Interviewer: What is the target, and where is its site?

Designer: It is PCu(A)C, a copper chaperone from Xanthomonadaceae. The site spans several strands and their neighboring loops. Every structure and outcome here is predicted, and none is measured.

Interviewer: The target sequence is: MNASRLLLGSFLFALASAASAATACAPTIDKPWVRSAPPGAKSLAGYLVLRNGCDAPVTVVDVESLDFGMPMIHRTVEEGGVSRMRPAGKLEVPPGGELRFEPGGLHLMLMRPLRPLADGDVARVRLVLADGRRVFAEFPVRRAAP

The starting design, a 74-residue helical minibinder, is: QEEEGMSRGELEARLSELMREIPMIAMLGDSEELARQYEERVEEAIRVARRLGEDDLAAVAEERLADARARRAQ

This is the structural model for those sequences.
């Protein structure tokens, strides 16, 4: 005699992924540094490599620091044979990509130091992403790239 | 504007105060009220810096103000 017709309503999955909401992937700052300058300098230049190890693009929109009155992201561009500094605008980093801030290119223009920052000191800087996240690093003040 | 009656020493002290307040407001959060406070301080910093002949700082502050206004319009 035939057994039960157990129609298991296969359903549904509840593959609830336990989406681990614990941590969203975030980009990282590598090789942060600020170029030293004589005391009283009106601005300092900051450099880094932003690495996006995530599987979605990230966009940098700003820079923040309590160590400077007016930090900004600038780019050196060539216009008519002259190098000029321009606001960098939004900076997208593709998945697995990187964004390099280096002399002659992108840089942090760290206007109006609010405390002494000499060779051997450390500046505190964070990048602001378009989605509202912040990425923080300590930037050693040095005479040359690490 | 109130800065029109200020001495040079008073303008310098006010600019120093603004340069400390502005980054603090920026780092406190992204609420509408904080954005309004940020813009008000940056607008004042532009005027005070111009009165002091700090034209490079004023130009940077104008860039910051334009960026802040663009973010609020979104």
């Amino acid at each position: 005699m035939n057994a039960s017709r157990l129609l298991l309503g296969s359903f549904l999955f509840a593959l609830a992924s336990a989406a681990s909401a614990a941590t969203a992937c975030a980009p990282t700052i590598d090789k942060p540094w600020v170029r030293s300058a004589p005391p009283g300098a009106k601005s300092l230049a900051g450099y880094l490599v932003l690495r996006n190890g995530c599987d979605a693009p990230v966009t940098v929109v700003d820079v923040e620091s309590l160590d400077f009155g007016m930090p900004m992201i600038h780019r050196t561009v060539e216009e008519g044979g002259v190098s000029r500094m321009r606001p960098a605008g939004k900076l997208e980093v593709p998945p697995g990509g990187e964004l390099r801030f280096e002399p002659g290119g992108l840089h942090l223009m760290l206007m109006r130091p609010l405390r002494p920052l000499a060779d051997g000191d450390v500046a505190r800087v964070r990048l602001v992403l378009a989605d509202g996240r912040r990425v923080f690093a300590e930037f050693p003040v040095r005479r040359a790239a690490p | 504007q109130e800065e029109e009656g200020m001495s040079r020493g008073e303008l310098e002290a006010r600019l120093s105060e603004l340069m400390r307040e502005i980054p603090m407001i920026a780092m406190l959060g992204d609420s509408e009220e904080l954005a309004r406070q940020y813009e008000e301080r940056v607008e004042e910093a532009i005027r005070v810096a111009r009165r002091l002949g700090e034209d490079d700082l004023a130009a940077v502050a104008e860039e910051r103000l334009a960026d802040a206004r663009a973010r609020r319009a979104q």

The first trial makes the binder replacements M19K, P23W and M24I in helix 1, and E54N in a loop. How is affinity affected?

Designer: Predicted affinity decreases. Neither the start nor this variant can be placed reliably on the target, so contacts offer no explanation.

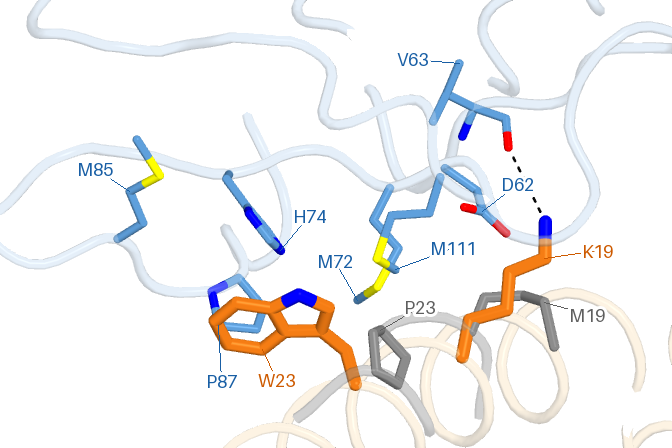
M19K and P23W near target M72, H74 and M111, with the old binder laid onto the new pose; old side chains are gray, new ones orange and target residues blue. The close-ups each come from a single predicted structure, whose polar contacts are dashed; the text counts only contacts that most of the models share.

Interviewer: If we swap in M24D and E54V, plus E63L and R64L in helix 3, does the binder hold on differently?

Designer: Yes, it is predicted to lose hold. Its placement remains uncertain, and no single replacement can be blamed.

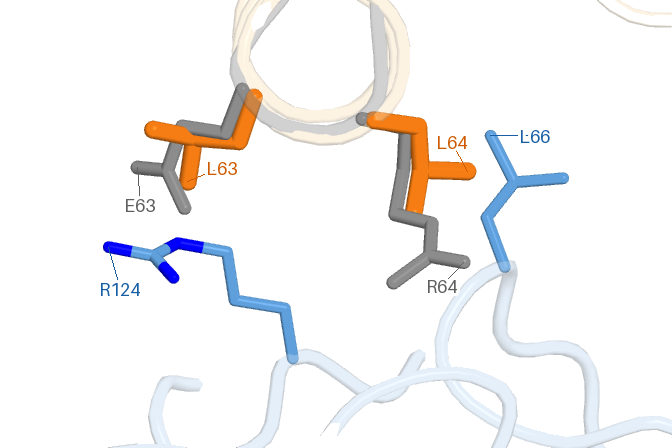
R64L and E63L with target L66 and R124, the old binder laid onto the new pose.

Interviewer: Does P23F alone enhance affinity over the start?

Designer: No, computed affinity is diminished. Without a dependable pose, the reason is unclear.

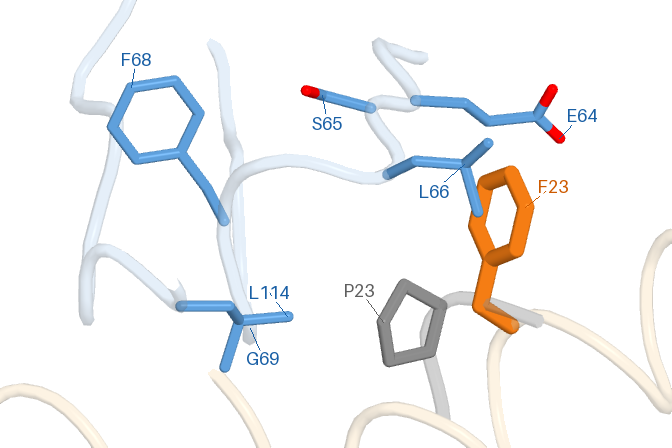
P23F with target L66, F68 and L114.

Interviewer: With A26I in helix 1, would the binder hold more firmly?

Designer: Yes, more firmly in the prediction. A credible pose emerges, with I26 against target E64. The larger, branched side chain may supply packing that this particular design lacks. This becomes the current lead.

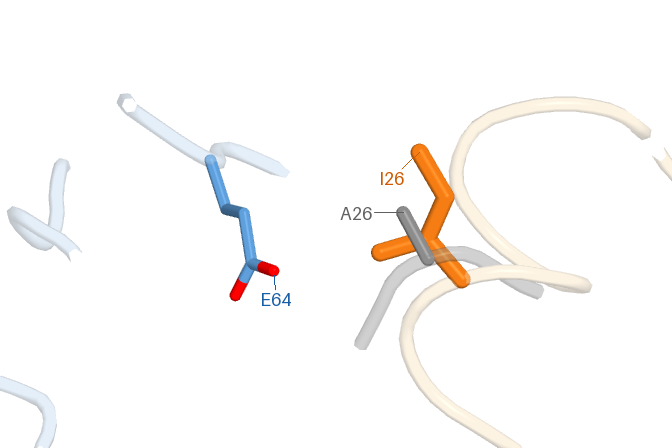
A26I with target E64.

Interviewer: Next come I22Y, L57R, E63K and R71Y. Binder I22 rests on target M70, L57 on target M70 and M111, and E63 on target M72, while R71 grazes target D62. Do the replacements weaken binding?

Designer: Yes, predicted binding falls sharply, and the pose becomes uncertain. Putting charged arginine against two greasy methionines is one plausible cause among the four changes.

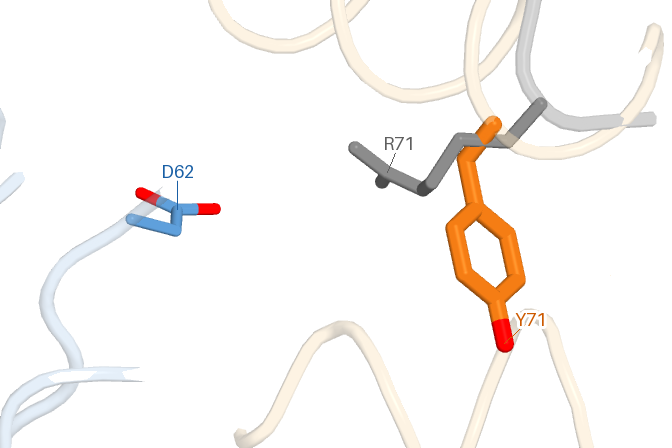
R71Y with target D62, the variant laid onto the earlier pose.

Interviewer: What does L57F, at that same contact with target M70 and M111, do to affinity?

Designer: Modelled affinity decreases, with no reliable placement. Phenylalanine is still hydrophobic, so its broad, rigid ring may simply fit less well than leucine.

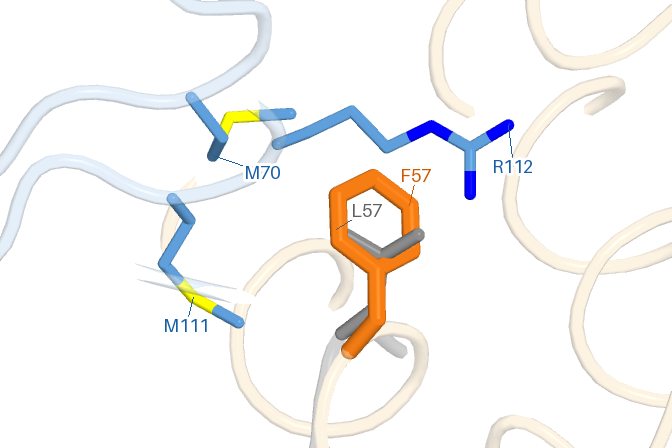
L57F with target M70, M111 and R112.

Interviewer: Binder P23 lightly brushes target S65, L66, F68, G69 and L114. Does swapping in P23E change the hold?

Designer: Yes, the predicted hold is far weaker, and the pose is unsettled. A charge probably suits this largely nonpolar patch poorly, and proline's effect on helix shape may matter too.

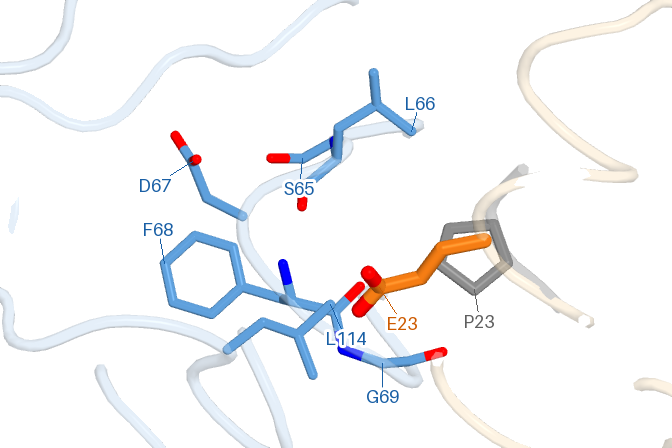
P23E with target L66, D67, F68 and L114, the variant laid onto the earlier pose.

Interviewer: Consider Q1S, E2P, M19L and I26A. Binder Q1 and E2 make no lasting contact, M19 lies against target G69, M70 and R112, and I26 meets target E64. Is affinity enhanced?

Designer: No, it is predicted to be greatly diminished, with no trustworthy pose. Losing methionine's reach or isoleucine's packing could contribute, but this trial cannot separate them.

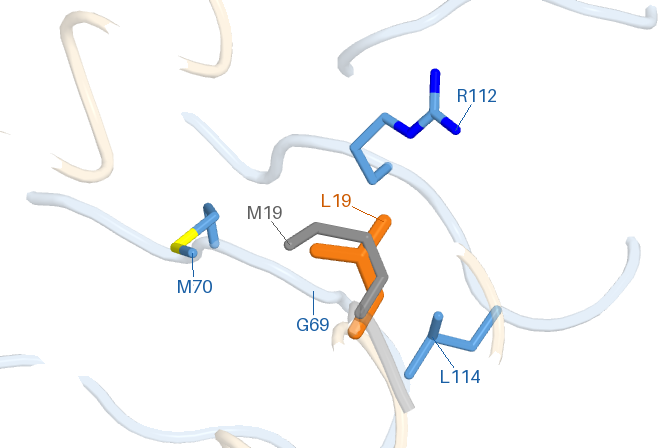
M19L with target G69, M70 and R112.

Interviewer: Would P23R, at the light contact around target L66 and F68, give a firmer hold?

Designer: No, a looser one is expected, and placement is again doubtful. Aromatic, acidic and basic replacements have all lost here, suggesting that proline's compactness or backbone shape matters.

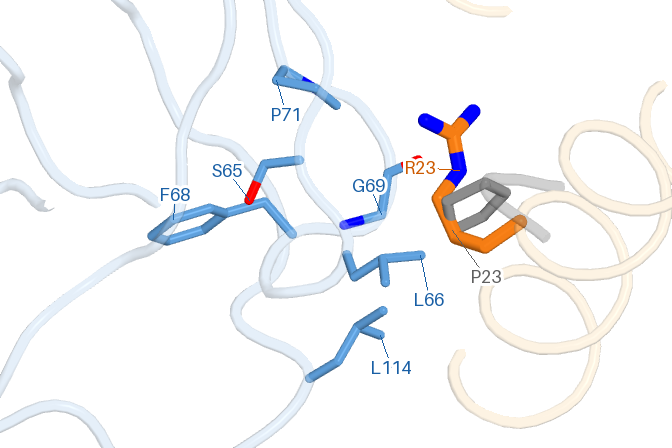
P23R with target L66, F68 and L114.

Interviewer: Binder E54 just reaches target K42. Does E54R weaken binding?

Designer: Yes, severely in the prediction, leaving no clear pose. Turning a negative side chain positive beside lysine probably trades attraction for repulsion.

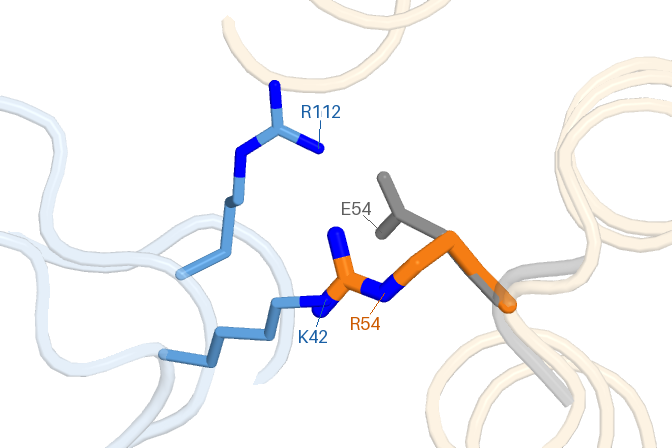
E54R with target K42 and R112, the variant laid onto the earlier pose.

Interviewer: Binder D56, in helix 3, skims target M111. How does D56Q affect affinity?

Designer: Predicted affinity increases greatly. Q56 now packs against target M111, and in this setting a longer, neutral side chain may lie more easily on methionine. The current lead now carries A26I and D56Q.

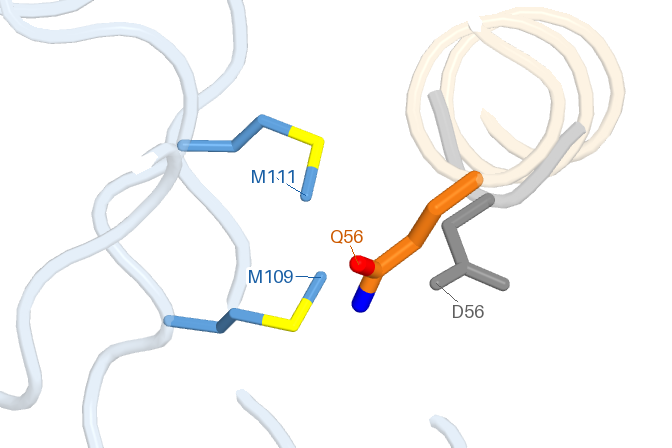
D56Q with target M109 and M111.

Interviewer: Binder R20 grazes target L114, E54 now forms a salt bridge with target K42, and A61 sits against target M70. If we swap in R20W, E54D and A61Y, does the hold change?

Designer: Yes, the modelled hold is much weaker, and the pose is no longer dependable. The large rings may crowd the interface, or the shorter aspartate may miss the bridge.

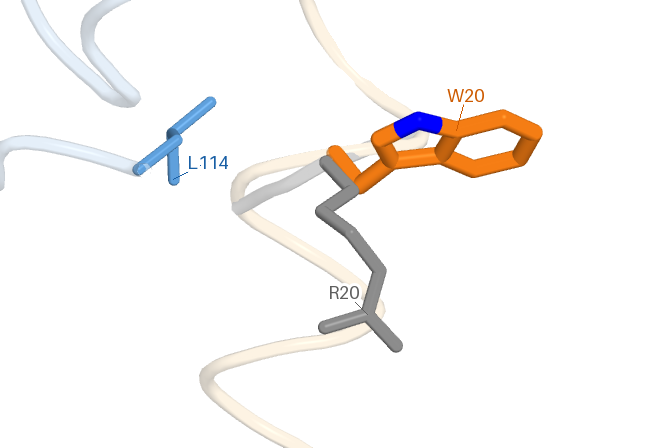
R20W with target L114, the variant laid onto the earlier pose.

Interviewer: Does R20A alone, at that glancing contact with target L114, enhance affinity?

Designer: No, computed affinity is comparable. Alanine still grazes target L114, so the long arginine seems dispensable. Elsewhere, binder E63 gains packing with target P87, while binder M27 loses it with target E64. The current lead stays.

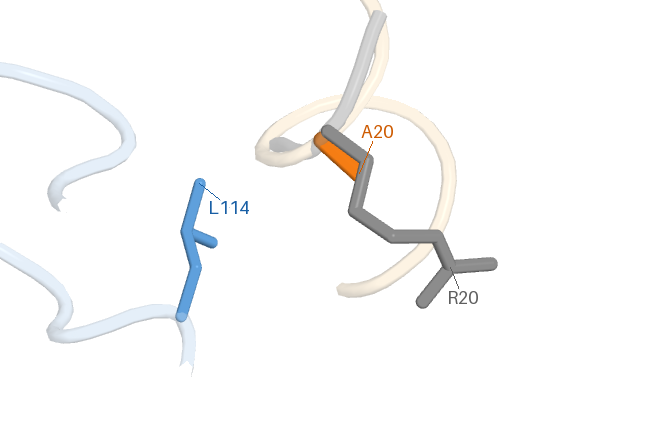
R20A with target L114.

Interviewer: Would I22M, L57N and E63P hold more firmly? The existing residues cover target M70, M111 and M72.

Designer: No, far less firmly by prediction, with no settled pose. Polar asparagine may spoil the methionine packing, and proline may disrupt helix 3, though neither effect is isolated.

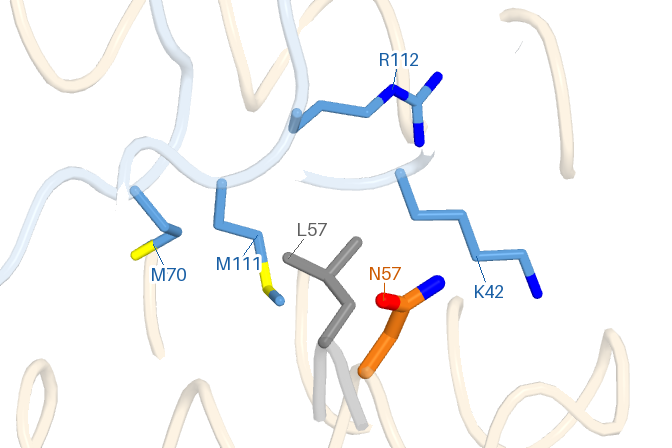
L57N with target M70 and M111, the variant laid onto the earlier pose.

Interviewer: Now take R20A, I26A, V42L and V60A. Binder R20 brushes target L114, I26 meets target E64, V42 in helix 2 touches target M70, and V60 lies against target M72 and M111. Does this set weaken binding?

Designer: No, it strengthens predicted binding, and all four enter the current lead. A20, L42 and A60 keep their positions' partners, while A26 only grazes target E64. Binder E63 gains a hydrogen bond to target H74 and packing with target P87. Perhaps the smaller A60 and larger L42 improve the fit around the methionines, making isoleucine unnecessary at 26, but the credit belongs to the set.

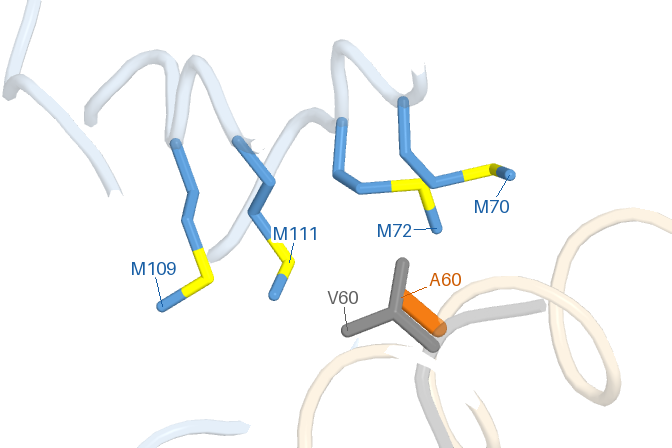
V60A with target M70, M72 and M111.

Interviewer: Binder M27 nestles against target E64, S65, L66 and R126. What is the effect of M27K on affinity?

Designer: Predicted affinity decreases steeply. K27 keeps only target L66, and a new salt bridge from binder E54 to target R112 does not compensate. Lysine's charge is probably unwelcome near target R126, where neutral methionine packs broadly.

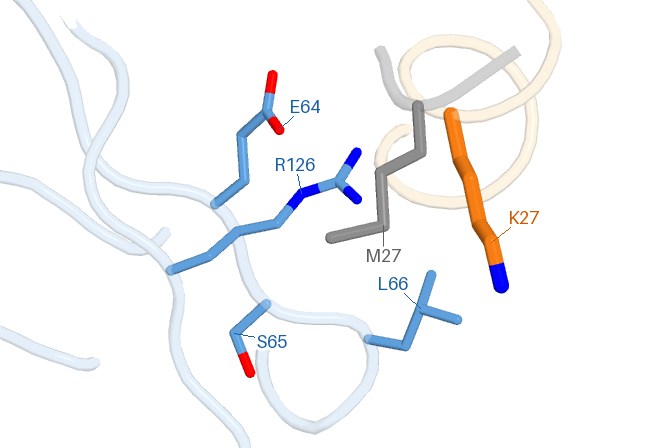
M27K with target E64, S65, L66 and R126.

Interviewer: Binder Q1 has no stable partner on the target. Does swapping in Q1S alter the hold?

Designer: Not really; the predicted hold is about the same. Serine finds no partner either, so this tip likely contributes little. The current lead is unchanged.

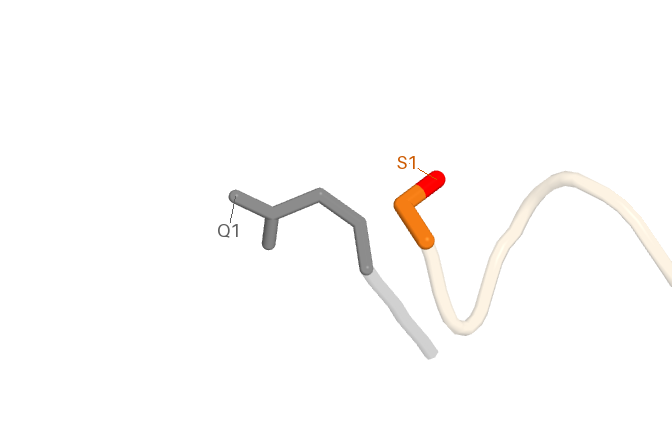
Q1S, with no target residue close enough to be drawn.

Interviewer: Consider Q56D, R64K and D67E. Binder Q56 now only skims target M111, and binder D67 has no steady contact. Binder R64 forms a salt bridge with target D62, lies against target M70 and M72, and hydrogen-bonds to the backbone of target P71. Is affinity enhanced over the current lead?

Designer: Yes, predicted affinity is enhanced, and all three are kept. K64 retains those contacts and adds a hydrogen bond to the backbone of target V63. D56 still skims target M111, while E67 brings a like charge near target D62. Binder A26 gains packing with target E64, and binder M27 loses it with target E64 and S65. Lysine's extra bond may outweigh the repulsion, and glutamine may matter less once its packing has faded, but these are inferences from a combined change.

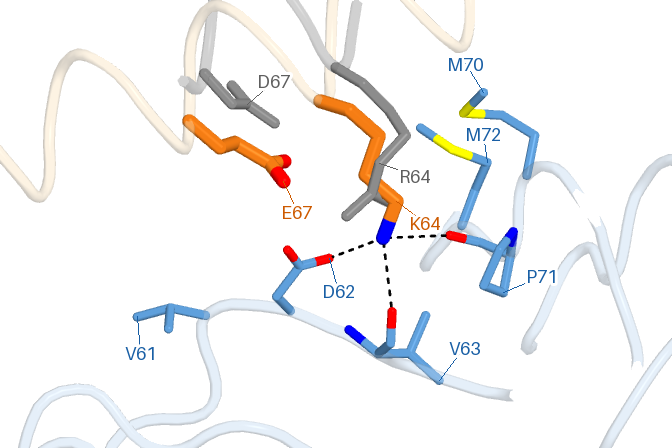
R64K and D67E with target D62, V63, M70, P71 and M72.

Interviewer: Which design is best overall?

Designer: That one, with a confidently modelled interface and far better predicted binding than the start. It carries R20A, V42L, V60A, R64K and D67E, while positions 26 and 56 are back to their starting residues.

Its sequence is: QEEEGMSRGELEARLSELMAEIPMIAMLGDSEELARQYEERLEEAIRVARRLGEDDLAAAAEEKLAEARARRAQ

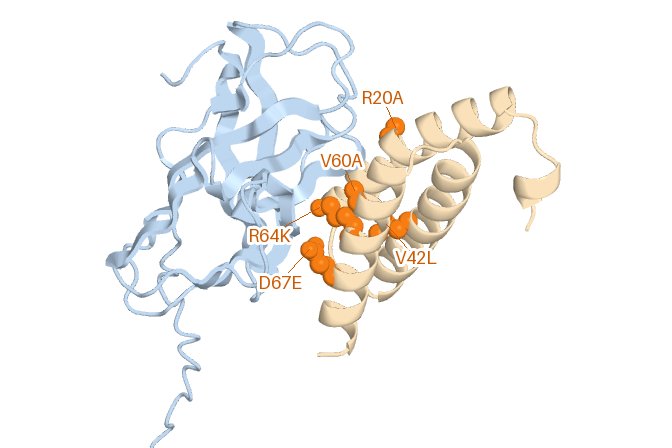
The final complex, with the target pale blue, the binder pale orange and side chains that differ from the start as orange spheres.

Interviewer: What does this target want from a binder?

Designer: The predictions favor modestly sized nonpolar side chains over target M70, M72 and M111, supplied by binder M19, L42, L57, A60 and A61. A second patch, around target L66, takes binder P23, M24 and M27, with proline preferred at 23 and methionine over lysine at 27.

Around these patches, they favor complementary polar groups. Binder K64 and R71 pair with target D62, and K64 also bonds to the target backbone. Binder D30 pairs with target R134, and binder E63 hydrogen-bonds to target H74. Several of these contacts are never tested alone, and the gains from larger residues at binder 26 and 56 appear to depend on their surroundings.

The predictions disfavor replacing binder P23, putting phenylalanine at 57, or placing a positive charge at 27 or 54. Combined replacements also warn, less certainly, against polar residues at 57, bulk at 61 and proline within helix 3.